Redesigning a nanobody against a glyoxalase-like protein

The target was a glyoxalase-like domain-containing protein from Alphaproteobacteria, possibly one domain of a longer chain.

Target sequence: MRFTLELDHLAVVARTLEEGCSYVEAVLGAELSSGGKHDDMGTHNKLLSLGPDVYLEVIAIDPSAPKPKHRRWFNLDTYVGAPRMMNWICRTDDLDAALEEAPPGSGREMWLTRGDMRWQMAVPEFGKLPFDDASPALIHWGNSAHPSGRLPDHGFRLVRLDVFHPRAGELVDAFPSINRLQTTSVREGPEKRLIATIATPEGNRILA

Starting nanobody: EVQLVESGGGLVQAGGSLRLSCVASGIIESIELAAWYRQPPGNERDWVATIGERFTTYADSVKGRFTVSRDNAKNTLYLQMNSLEPEDTATYYCWDYENFIWGQGTLVTVSS

Modelled complex:
């Protein structure tokens, strides 16, 4: 293996953070933890632990931030509609090697910060990843501690992530390492969709 | 196949009340996870309230004035709107998170 690849987190995108959190909290029966601000992207988030290695993010444009000169990640500048699970993010130990395998358009390496955390991420020029965001974003934490270590753990766990796309076969052919992920499947479907099955103290719930 | 139909909109004086209904039809036995949205004239849809299995959340602009409730026997979601203000003038929509379906909307006009 030239690089490691693991599921890092899931992202629910919304027009506002309040709206996005209302959806996730209604599904899971849990209040999300404070996240932070992404100064370079003009976004903010709230987070929920899904165990020691995975978390859930609700992300939206930060109305108090200046408008950046470039398109925001997660296709947020043009997002319309109700909150949805739009993106998944995988961490790697070698971002350059992972990008050599990943489909074209998976982004350029950028250093990013949120509070006292600093990491690298491949950020696509126009905010959208290949295959309608069915291809994962790529992150490298380096020496930074994983965010899940700072989040309260209330017993929520990801059981399974199902990624659907009409051209799922082409995606897997272009990025074969995603087939080795635990708890994740990439399958053909009539439209792009991310569906997460989450174990909660009161039973399994679907976030999509 | 699944259709959501809002009703109960109309013209009301400021300070008044209205009760909106959202009735699900088709194969769906109940509305389990849903939201109310509103679209003021010339503006984008804004979130109003979300109702889930155990709790309900409201946008700050409507807290204390609006209440969502559900009648599972009638497969109906309600929005009780009290102390209406001219700023509440909008087309009100229900949204079903399980089926990703919008209703057709019902117009509420609040006159001063």

The site centred on a target helix running through Glu18, Glu19, Ser22, Tyr23, Ala26 and Val27. Nearby lay loops bearing Ala82, Pro83 and Glu202, and strands bearing Arg84, Arg193 and Arg205. Both chains are numbered sequentially, without antibody conventions.

All structures and binding outcomes here were computed, not measured. A script chose substitutions in the nanobody, and each mutant was compared with the parent sequence, the best design up to that point.

The first mutant was T50D+Y58W, both in CDR2. Thr50 hydrogen-bonded to and packed against target Ser22, while Tyr58 grazed target Glu18. The mutant was expected to bind far more weakly than the parent sequence, and no reliable pose emerged. An aspartate near an already acidic helix may have been costly, though the tryptophan could also have contributed.

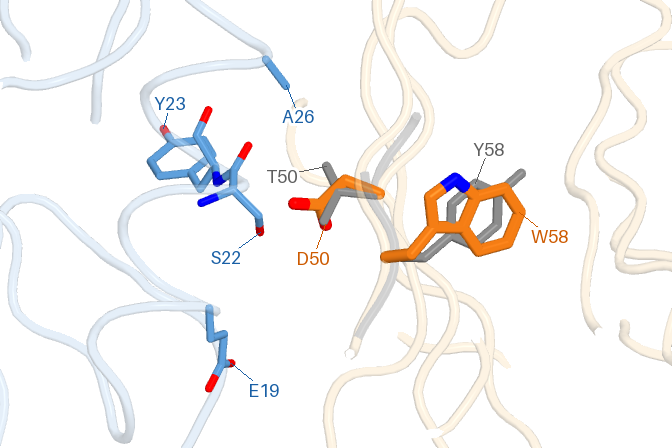
T50D+Y58W overlaid on the parent's pose near target Ser22 and Tyr23, with old side chains gray, new ones orange and target residues blue. Here and below, any dashes link polar atoms that lie close in one sampled model; the text counts only contacts that most of the models share.

T50I then changed only the threonine facing target Ser22. In the predictions, it appeared to compromise binding severely, leaving no dependable pose. Isoleucine keeps threonine's branching but is larger and has no hydroxyl, so a lost hydrogen bond or crowding could explain this.

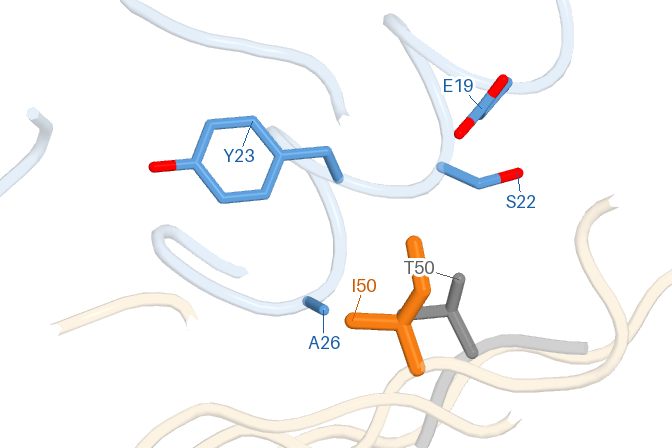
T50I beside target Glu19, Ser22, Tyr23 and Ala26.

Next came T57M+F100D. Thr57 in CDR2 brushed target Ser22, and Phe100 in CDR3 lay against target Arg84, Arg193 and Ala208. This mutant was modelled as binding much more loosely, with an uncertain placement. Aspartate might seem a natural partner for arginines, but it may have been too short, or the methionine may have interfered.

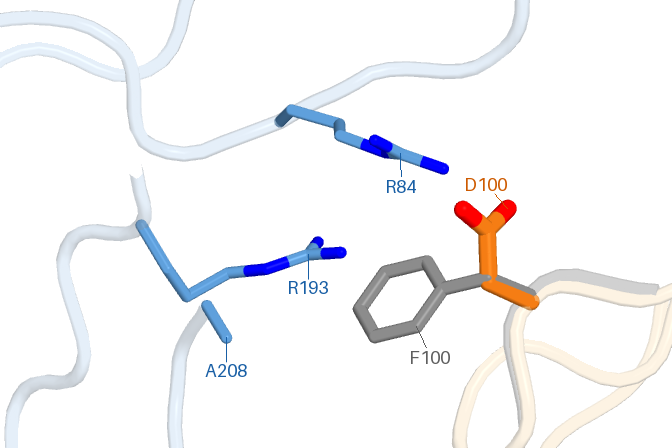
F100D overlaid on the parent's pose near target Arg84, Arg193 and Ala208.

R54K+Y58H altered two CDR2 residues: Arg54, which formed a salt bridge with target Glu202, and Tyr58, at the fringe of target Glu18. Relative to the parent sequence, it was predicted to bind better, and both substitutions were kept. Lys54 preserved the salt bridge and His58 still only grazed Glu18, so the contacts did not explain the gain.

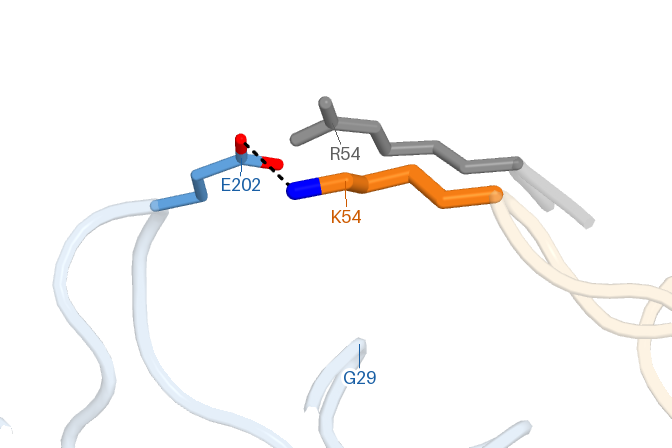
R54K with target Gly29 and Glu202.

T50V+Y97I paired the threonine at target Ser22 with CDR3's Tyr97, which packed against target Tyr23, Ala82 and Pro83. Computed binding was far worse than the parent's, and the pose was unreliable. Valine is nearly threonine's shape without the hydroxyl, and isoleucine lacks tyrosine's broad ring; either loss could have mattered.

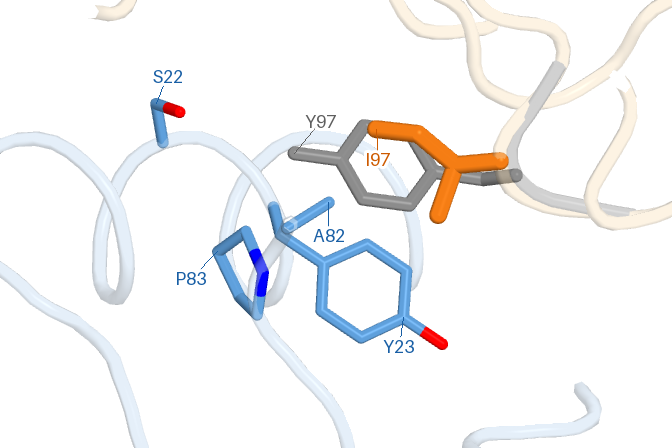
Y97I overlaid on the parent's pose near target Tyr23, Ala82 and Pro83.

G52S added a side chain in CDR2, where glycine had scarcely reached target Ala26. The mutant was expected to bind more tightly and became the parent sequence. Ser52 packed against Ala26 and hydrogen-bonded to its backbone. That apparently outweighed losses elsewhere: the nanobody's Leu33 left target Ala26 and Val27, and its Glu53 lost a salt bridge to target Arg205.

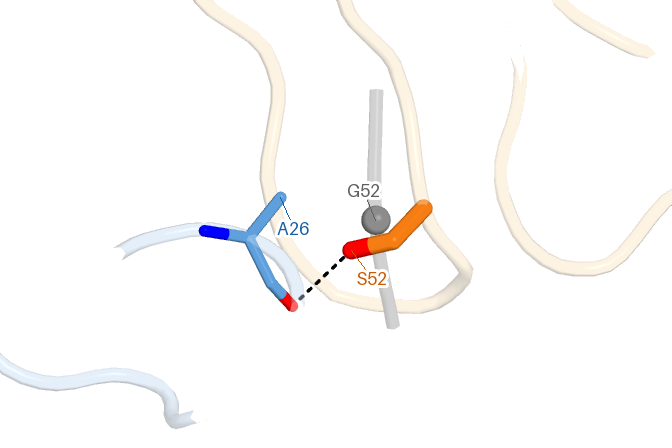
G52S next to target Ala26.

I28V shortened a CDR1 residue that had no steady contact with the target. It appeared about neutral for predicted binding and was not kept. The valine made no steady contact either, which probably explains the indifference.

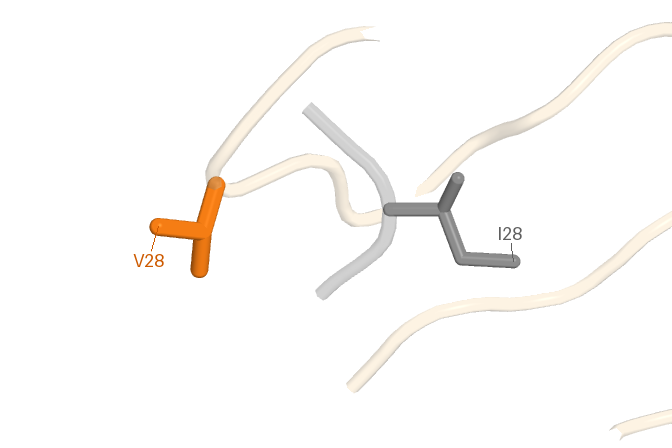
I28V with the parent overlaid on the mutant's pose, and no target residue close enough to draw.

Y97R+F100L replaced two CDR3 rings, one against target Tyr23, Ala82 and Pro83, the other against target Arg84, Arg193 and Ala208. The model had this mutant binding much more loosely. Arg97 hydrogen-bonded to target Tyr23 and the backbone of Ile206 but left Ala82 and Pro83, while Leu100 hardly reached Arg193. The nanobody's Thr50 and Ser52 also lost packing. New contacts, including some from its Leu33 and Trp95, seemingly could not compensate.

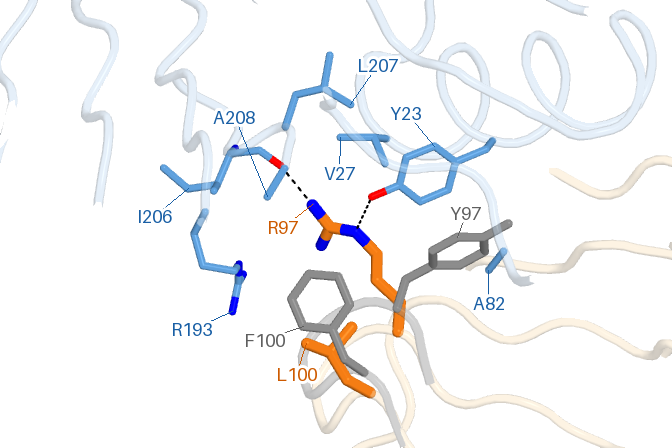
Y97R+F100L among target Tyr23, Val27, Ala82, Arg193 and Ile206.

F55E put an acid in CDR2, where phenylalanine rested on target Ala26. Relative to the parent sequence, predicted binding was far worse, with no trustworthy pose. The substitution removed a hydrophobic ring and brought negative charge near target Glu25, both plausible penalties.

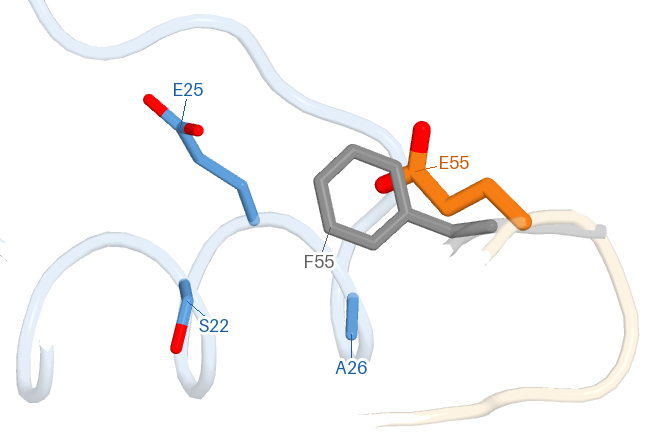
F55E near target Ser22, Glu25 and Ala26.

K54N+T57I changed the lysine paired with target Glu202 and the threonine skimming target Ser22. Computed binding fell far below the parent's, and the pose was again uncertain. Neutral asparagine cannot form a salt bridge, a likely cost, although the isoleucine's effect could not be separated.

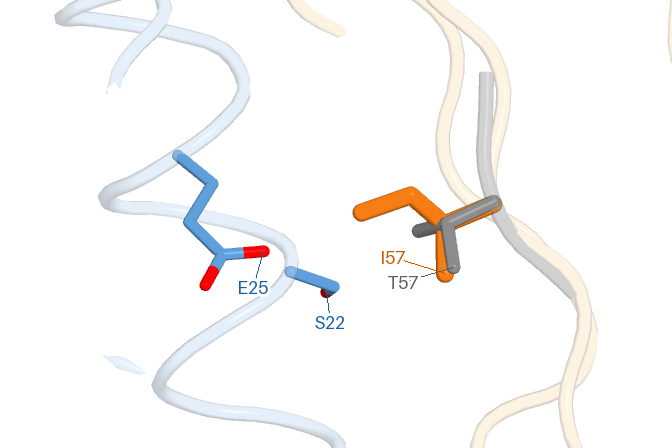
T57I overlaid on the parent's pose near target Ser22 and Glu25.

L33W enlarged the CDR1 leucine that packed against target Tyr23. This mutant was expected to bind far more weakly and could not be placed reliably. Tryptophan was probably too bulky for the space beside the helix.

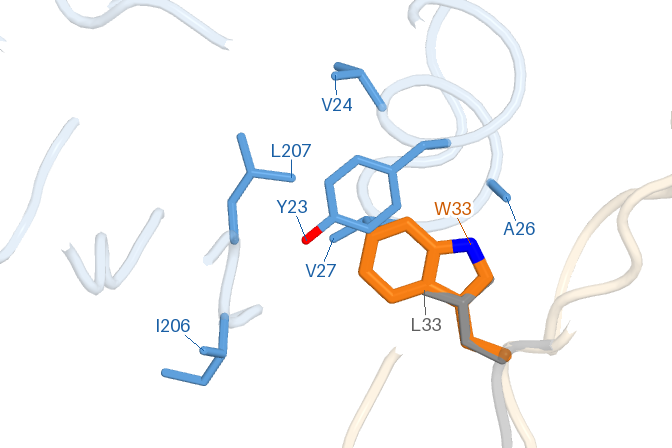
L33W overlaid on the parent's pose near target Tyr23, Ala26 and Val27.

F100E returned to the phenylalanine lying against target Arg84, Arg193 and Ala208. It appeared to boost predicted binding and was carried forward. Glu100 formed salt bridges with both arginines, although the nanobody's Asp46 lost its bridge to target Arg15 and its Ser52 packed less on target Ala26. Glutamate's extra reach may explain the contrast with aspartate, but F100D was never tried alone.

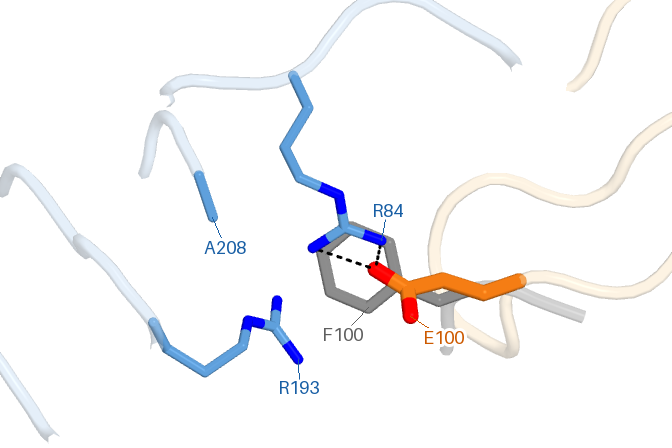
F100E with target Arg84, Arg193 and Ala208.

L33V+E53S trimmed the leucine against target Tyr23 and a CDR2 glutamate that by then had no steady contact. The pair was modelled as binding more tightly and joined the parent sequence. Val33 packed against target Ala26 and Val27, while Ser53 stayed clear. The nanobody's Ser52, Lys54 and Phe55 gained packing on target Ala26, Gly29 and Glu25, respectively. CDR2 may have settled closer, though neither substitution could be credited alone.

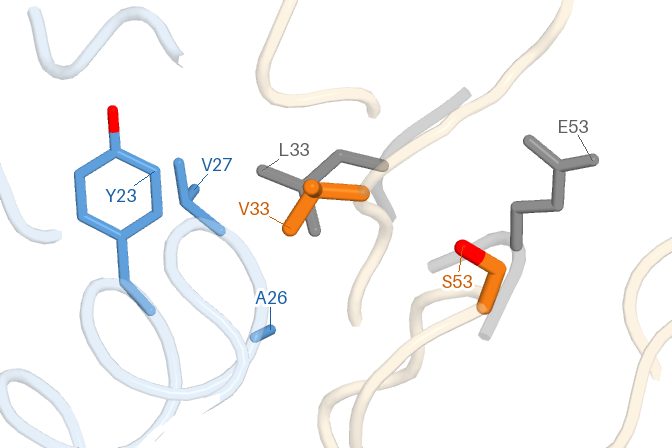
L33V+E53S with target Tyr23, Ala26 and Val27.

S52G+H58F removed the serine bonded to the backbone of target Ala26 and replaced the histidine grazing target Glu18. Relative to the parent sequence, it was predicted to bind about the same and was not adopted. Gly52 and Phe58 made only glancing contacts, and the nanobody's Phe55 and Thr57 lost some packing, but its Lys54 moved away from like-charged target Arg205. The serine's hydrogen bond thus seemed dispensable here, perhaps because other changes offset it.

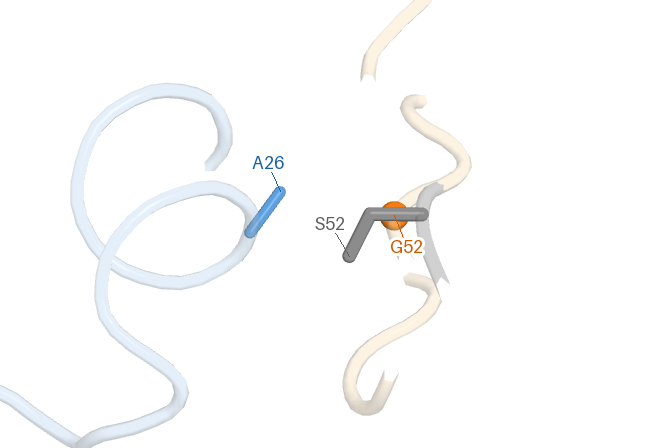
S52G next to target Ala26.

V33T+S52T placed threonines where valine packed on target Ala26 and Val27 and where serine bonded to the backbone of Ala26. Computed binding was far worse than the parent's. Thr52 kept that bond and reached Val27, while Thr33 shifted to target Tyr23. The nanobody's Trp47 and Thr50 both lost hydrogen bonds to target Ser22, suggesting that the pair disturbed the fit along the helix.

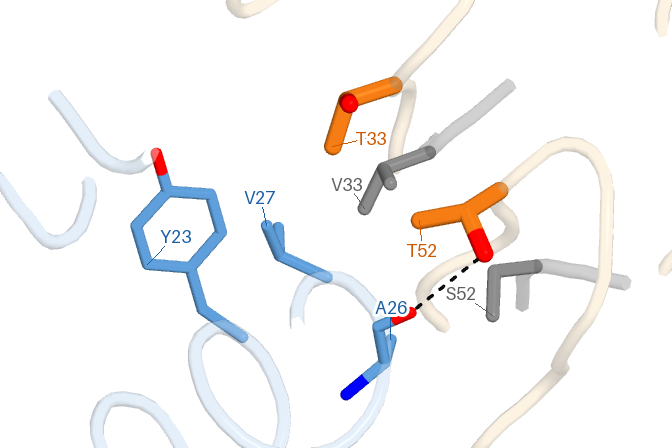
V33T+S52T beside target Tyr23, Ala26 and Val27.

T50I+F55H changed the threonine at target Ser22 and the phenylalanine now spread across target Glu25, Ala26 and Gly29 through Glu31. The mutant was expected to bind far more weakly. Ile50 packed against target Ser22, Tyr23 and Ala26, but neither it nor the nanobody's Trp47 hydrogen-bonded to Ser22, and His55 covered only Ala26 and Gly29. Extra hydrophobic contact apparently could not make up for these losses.

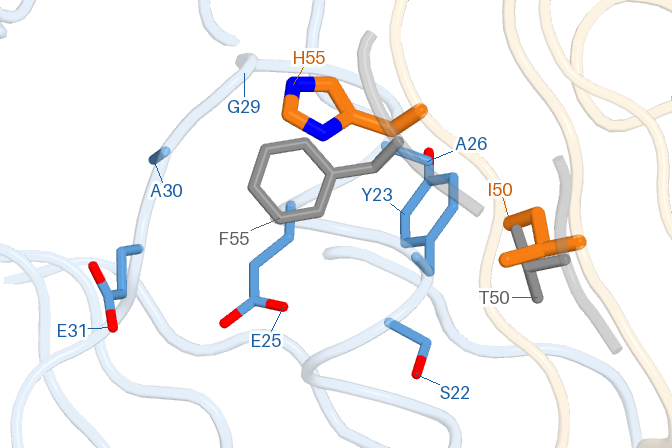
T50I+F55H along target Ser22, Tyr23, Ala26 and Gly29.

The best design overall carried L33V+G52S+E53S+R54K+Y58H+F100E. It was predicted to bind far better than the starting nanobody, with a confidently modelled interface.

Final nanobody: EVQLVESGGGLVQAGGSLRLSCVASGIIESIEVAAWYRQPPGNERDWVATISSKFTTHADSVKGRFTVSRDNAKNTLYLQMNSLEPEDTATYYCWDYENEIWGQGTLVTVSS

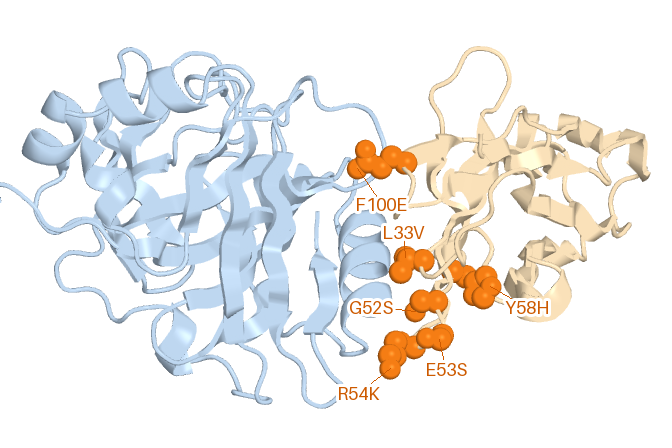
The final complex, with the target pale blue, the nanobody pale orange and side chains that differ from the start as orange spheres.

For this target, the predictions favored a close fit along the helix, flanked by complementary charges. Thr50 stood out: it hydrogen-bonded to target Ser22, and every mutant replacing it fared far worse. The nanobody's framework supported that contact, with Trp47 also at target Ser22, Tyr37 at target Glu19, and residues 44 to 46 at target Arg15, though none was varied.

Elsewhere on the nanobody, the models favored a modest hydrophobic residue at 33, serine or glycine at 52, phenylalanine at 55 over the helix end, and tyrosine at 97 against target Tyr23, Ala82 and Pro83. They also favored a positive charge at 54 for target Glu202 and glutamate at 100 for target Arg84 and Arg193. The clearest things to avoid were tryptophan at 33, isoleucine at 50 and glutamate at 55, each heavily penalized alone. The preferences at 54 and 97 were less certain, because those positions changed only alongside others.